# Shaping a minibinder for a diguanylate cyclase

Target, a diguanylate cyclase from Pseudoalteromonas phenolica, possibly a single domain: MGDMVIKQFAILMKQCAREQDLVCRSGGEEFLIFLPNIECDVAFKIAERLRKNIAAHDFGMVGHVTTSIGIARWPDVSDDIDTVLKQADRALYSAKEAGRNRTHLIEAC

Starting binder: DDDEDDEIIEAILRGNPEDAEAIAKAFLNNLKSAAEGGDADEIIKRLKRLLKKLKKFKDKELRRELLNSLSVFIIIIDI

Predicted complex (target, then binder):
């Protein structure tokens, strides 16, 4: 069951991503997207478009699902990618704590 | 692999030592080619090696320009 939903997520994410973007799976139900050469407001718009497209999509037997999204900018806060990944995780956790199905950035645009 | 990345970086620096944007584009193109399996672990490992090499640049102004030209938004999505 999870494999079919994960494949549909990957398709939806690649449809929202630009050609230069890197869409990766980092774990079971977790994905990473790297958006090079992009302004903060545009990165937020891409994330919001993806979130809304996923929420509107009918995944068949599981129906509708939502996502939570955390965004961090490298190298804004740190040039250590492990630190930036942890900050994106903090933003993701904040989105989940605020009620899920939303996008948070660690630092406002 | 690592040695090829170093050779590409050094070749660009010899030709365009102040052109951080060209160096950053070459790095990102190499990452995209290496990530043609879609595995986050390989992309993260490549980025970590890139960051280590950039931190060793003696020219602090070029290093900062390279980091700014490589700026990437990292999005974590959880269902």

The binder's terminal strand pairs with target strands on both sides, F31 to L35 and S68 to W74. Its helices rest against target L22, F34, W74, I81 and L85. All structures and binding effects here come from computation rather than experiment. Each step modifies the best design so far, called the reference.

## Step 1

Problem: Binder I75 touches target L35 and I71, and binder D78 forms a salt bridge with target K96. Is the effect of I75L with D78S on affinity positive, negative, or null?

Solution: Positive, with a large predicted gain, and both replacements enter the reference. Leucine also reaches target I33, A47 and I69, while serine hydrogen-bonds to target K96. A better-filled hydrophobic pocket may contribute, though neither replacement is tested alone.

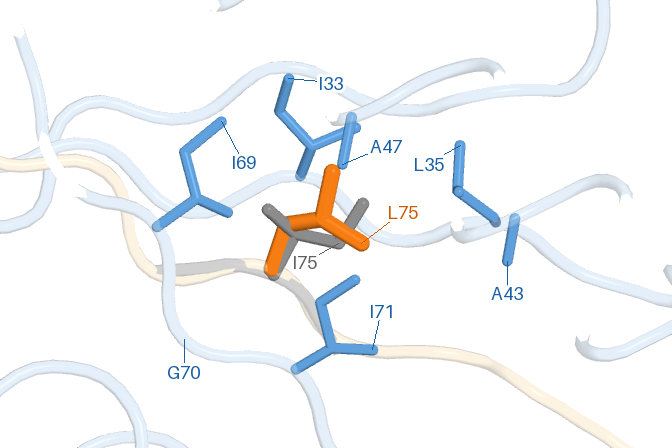
I75L, old side chain gray and new orange, with target residues including I33, A47 and I69 in blue. Here and below, any dashes link polar atoms that lie close in one sampled model; only those that persist from model to model count as bonds in the text.

## Step 2

Problem: Binder G38 has no steady partner, while L67 grazes target P75 and S78 hydrogen-bonds to target K96. Would G38M, L67K and S78H hurt binding?

Solution: Yes, they are predicted to hurt, so the reference stays. Methionine grazes target C24, lysine meets target P75 and D76, and histidine keeps the hydrogen bond. These contacts leave the loss unexplained.

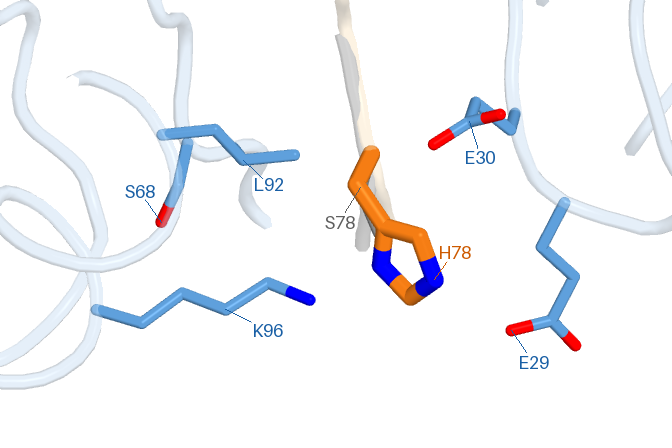
S78H beside target S68, L92 and K96.

## Step 3

Problem: Binder L31 touches target L22, and binder I76 contacts target E30, L32, A88, D89 and L92. Should L31A with I76A be considered a gain-of-binding variant?

Solution: No, it loses predicted binding and is dropped. Binder A31 has no lasting contact, and A76 packs only against target A88 and L92. Reduced hydrophobic burial at either position could be responsible.

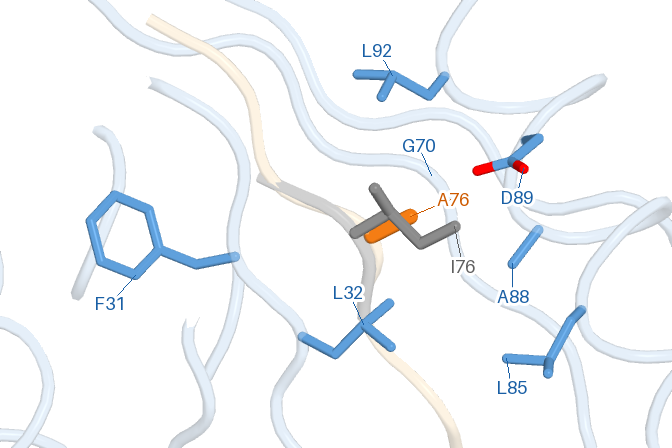
I76A beside target L32, A88 and L92.

## Step 4

Problem: Binder K25 contacts target N37, I44 touches target I81 and L85, and L75 fills the pocket around target I33. Are K25L, I44E and L75N worth making?

Solution: Probably not; binding is predicted to fall sharply, and the reference stands. No reliable bound arrangement emerges. Polar groups are costly to bury, which may count against both glutamate and asparagine.

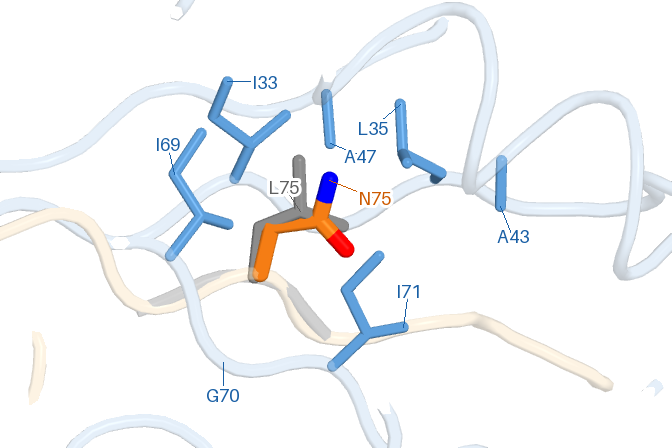
L75N with target I33, L35, I69 and I71.

## Step 5

Problem: Binder L50 grazes target W74, and binder I77 sits among target residues including F31, I33 and T67. Gain, loss or no change from L50G with I77Y?

Solution: A predicted loss, so neither is kept. Tyrosine reaches target F9 but gives up packing against F31 and T67. The ring may fit poorly, or glycine may loosen the binder's helix.

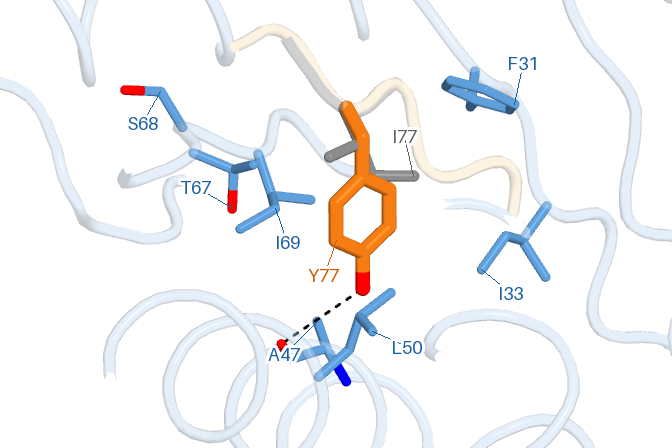
I77Y among target F31, I33, L50 and I69.

## Step 6

Problem: Binder L47 touches target F34, W74 and I81, and binder L67 grazes target R73, P75 and D79. Is the effect of L47Y with L67F positive, negative, or null?

Solution: Null, as modelled, and the reference stays. Tyrosine keeps the same partners, and phenylalanine settles against target P75 and D79. The rings seem to fit without adding much.

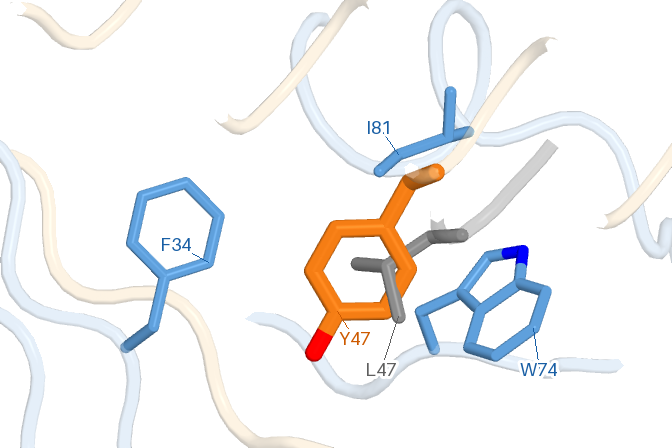
L47Y against target F34, W74 and I81.

## Step 7

Problem: Binder N29 hydrogen-bonds to target N37, and binder I76 pairs with target G70 while touching A88 and L92. Would N29L and I76P hurt how the binder sticks?

Solution: No, no real effect is predicted, and neither is adopted. Leucine meets target Q20. Proline often disrupts strands, but here it retains a backbone bond to target G70, which may explain the tolerance.

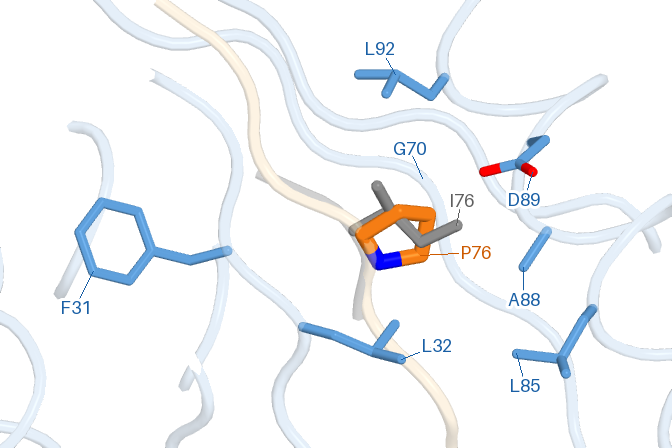
I76P near target G70, A88 and L92.

## Step 8

Problem: Binder L70 makes a backbone hydrogen bond to target R73, and binder I79 touches target F9 and E29. Is L70D with I79L a gain-of-binding variant?

Solution: No, predicted binding drops steeply, and both are discarded. Aspartate lies against target N37 without the R73 bond, and leucine touches target M1, E29 and V65. Replacing a hydrophobic helix residue with a charge may disturb the binder's packing.

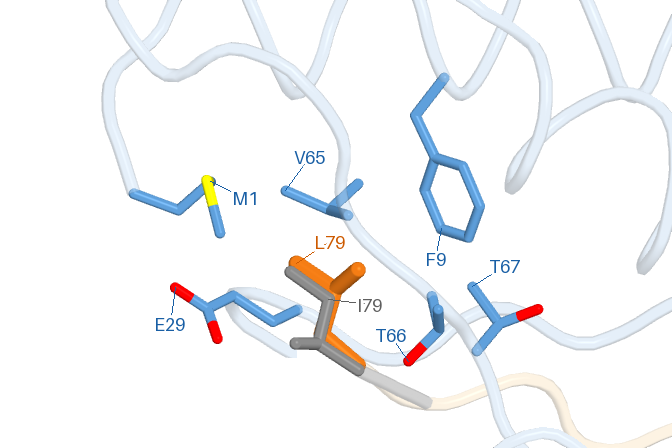
I79L near target M1, F9, E29 and V65.

## Step 9

Problem: Binder F73 lies against target L35, I38, E39 and C40, and binder I76 against target L32, A88 and L92. Are F73L and I76H worth trying?

Solution: Probably not; a large fall is predicted, so the reference holds. Leucine loses target E39 and C40, while histidine hydrogen-bonds to target E30. Losing the phenyl ring or burying a polar one could outweigh that bond.

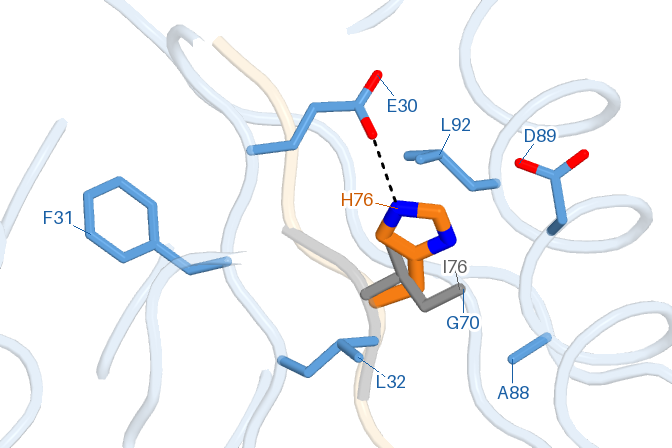
I76H beside target E30, L32 and L92.

## Step 10

Problem: Binder G38 lacks a stable contact, and L47 touches target F34, W74 and I81. Gain, loss or no change from G38M with L47V?

Solution: Loss, by the prediction, and neither is retained. Methionine only brushes target C24, and valine no longer reaches target F34. The shorter side chain may cover this hydrophobic patch less well.

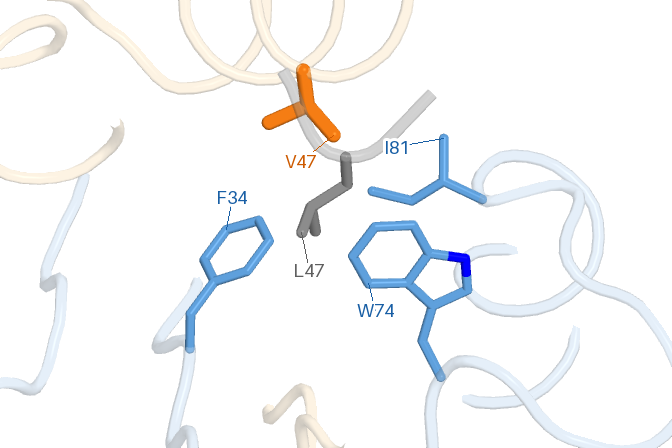
L47V with target F34, W74 and I81.

## Step 11

Problem: Binder K55 grazes target D79, and binder L70 bonds to target R73. Is the effect of K55I with L70Y positive, negative, or null?

Solution: Strongly negative, as computed, leaving the reference unchanged. Isoleucine rests on target D79, while tyrosine skims target W74 and lacks the R73 bond. Added bulk, or losing a positive charge near an acid, may be costly.

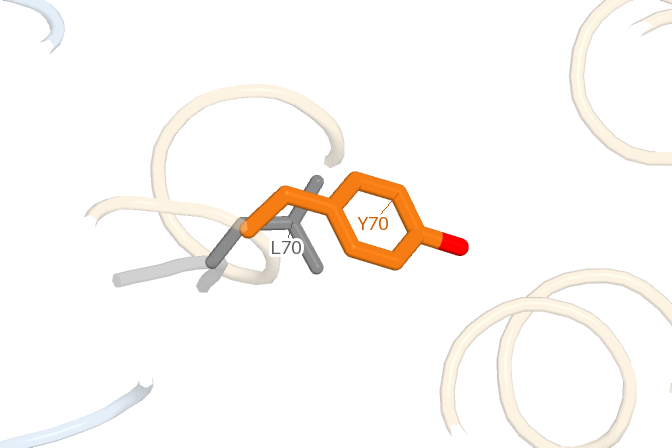
L70Y, with the old binder laid onto the new pose and no target residue close enough to draw.

## Step 12

Problem: Binder K48 forms a salt bridge with target D82, and binder L70 bonds to target R73. Would K48H and L70W hurt binding?

Solution: Yes, they are predicted to hurt badly and are dropped. Histidine reduces the salt bridge to a hydrogen bond, and tryptophan trades the R73 bond for contact with target W74. Position 70 may prefer leucine, though it is never changed alone.

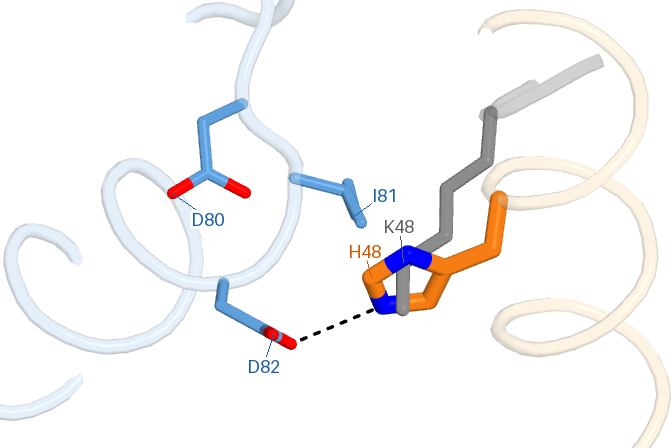
K48H beside target D80, I81 and D82.

## Step 13

Problem: Binder K25 hydrogen-bonds to target N37, and binder L31 touches target L22. Should K25R with L31F count as a gain-of-binding variant?

Solution: No, it is expected to lose binding, and the reference stays. Arginine only grazes target N37, and phenylalanine finds no steady partner. As in step 3, losing contact with target L22 may matter.

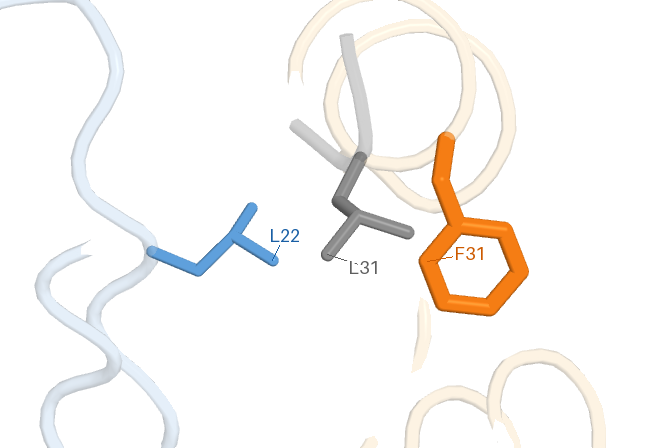
L31F with target L22.

## Step 14

Problem: Binder I43 touches target L22 and F34, and binder V72 touches target F34, P36 and W74. Are I43V and V72M worth it?

Solution: Probably, yes. A gain is predicted, and both join the reference. Valine keeps target F34, methionine keeps its predecessor's partners, and binder A40 gains a backbone bond to target R25. The pair may let the binder's helix seat better.

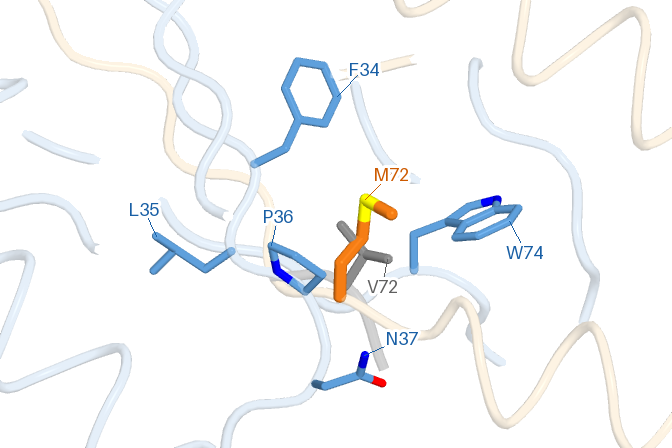
V72M against target F34, P36 and W74.

## Step 15

Problem: Binder F73 contacts target I38, E39, C40 and I71, and binder I76 contacts target L32, A88 and L92. Gain, loss or no change from F73T with I76A?

Solution: A loss is predicted, so the reference stands. Threonine loses those partners of the ring, and alanine packs only against target A88 and L92. An underfilled pocket at binder position 73 is a plausible cause.

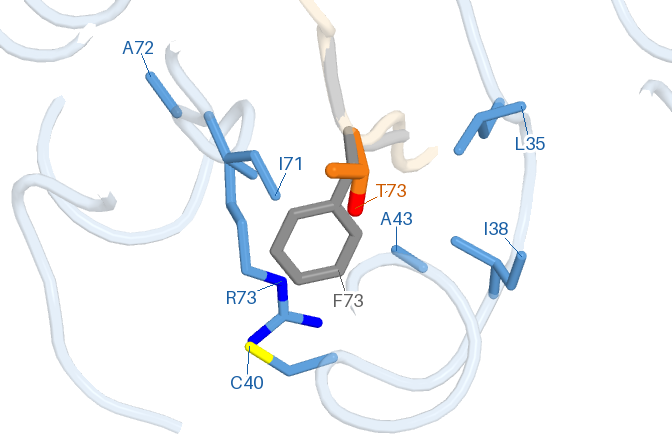
F73T with target I38, C40, A43 and I71.

## Step 16

Problem: Binder E36 has no steady contact, F73 lies against target I38 to C40, and I76 touches target L32, A88 and L92. Is the effect of E36D, F73Y and I76A positive, negative, or null?

Solution: Positive, as modelled, and all three enter the reference. Aspartate forms a salt bridge with target K14 and hydrogen-bonds to the backbone of target V23. Tyrosine preserves the ring's contacts, and alanine retains target A88 and L92. The loop's new anchoring may help, with alanine perhaps merely tolerated.

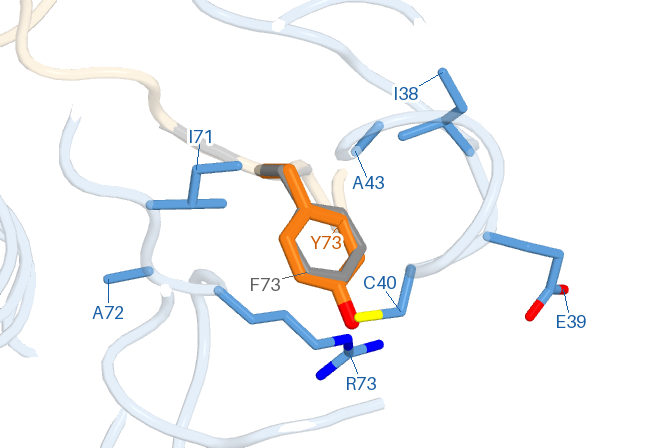
F73Y among target I38, E39, C40 and R73.

## Step 17

Problem: Binder I44 touches target L85, and binder S69 makes a backbone hydrogen bond to target N37. Would I44T and S69L hurt binding?

Solution: Yes, they are predicted to hurt, and neither is kept. Threonine meets target I81 instead, leucine only brushes target N37, and binder D36 loses its bonds to target K14 and V23. Any of these losses could contribute.

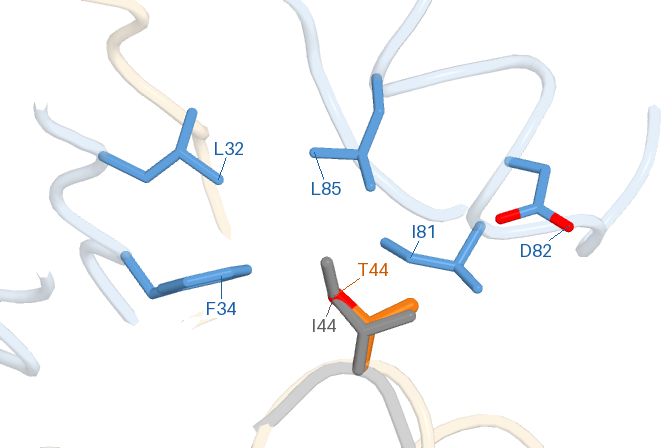
I44T near target F34, I81 and L85.

## What this target wants

The best design comes from step 16 and is predicted to bind far better than the start. It carries E36D, I43V, V72M, F73Y, I75L, I76A and D78S.

Final binder: DDDEDDEIIEAILRGNPEDAEAIAKAFLNNLKSAADGGDADEVIKRLKRLLKKLKKFKDKELRRELLNSLSMYILAISI

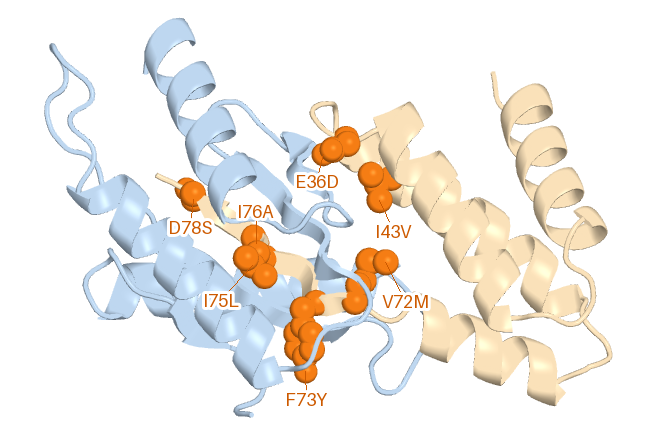
The final complex, target pale blue and binder pale orange, with side chains that differ from the start as orange spheres.

The predictions favor a binder strand at positions 72 to 78 that pairs with the target on both edges. Its preferred side chains are hydrophobic at 72 and 74, aromatic at 73, leucine at 75 and isoleucine at 77. Position 76 can be small, and serine at 78 suffices to reach target K96.

Around that strand, the favored binder keeps L31 on target L22, and V43, I44 and L47 over the hydrophobic patch of target F34, W74, I81 and L85. Binder D36 and K48 complement the charges of target K14 and D82.

The predictions argue against polar residues at binder positions 44 and 75, removing the ring at 73, shortening L47, or replacing L31 or L70. Because replacements always come in groups, each single-position preference remains an inference.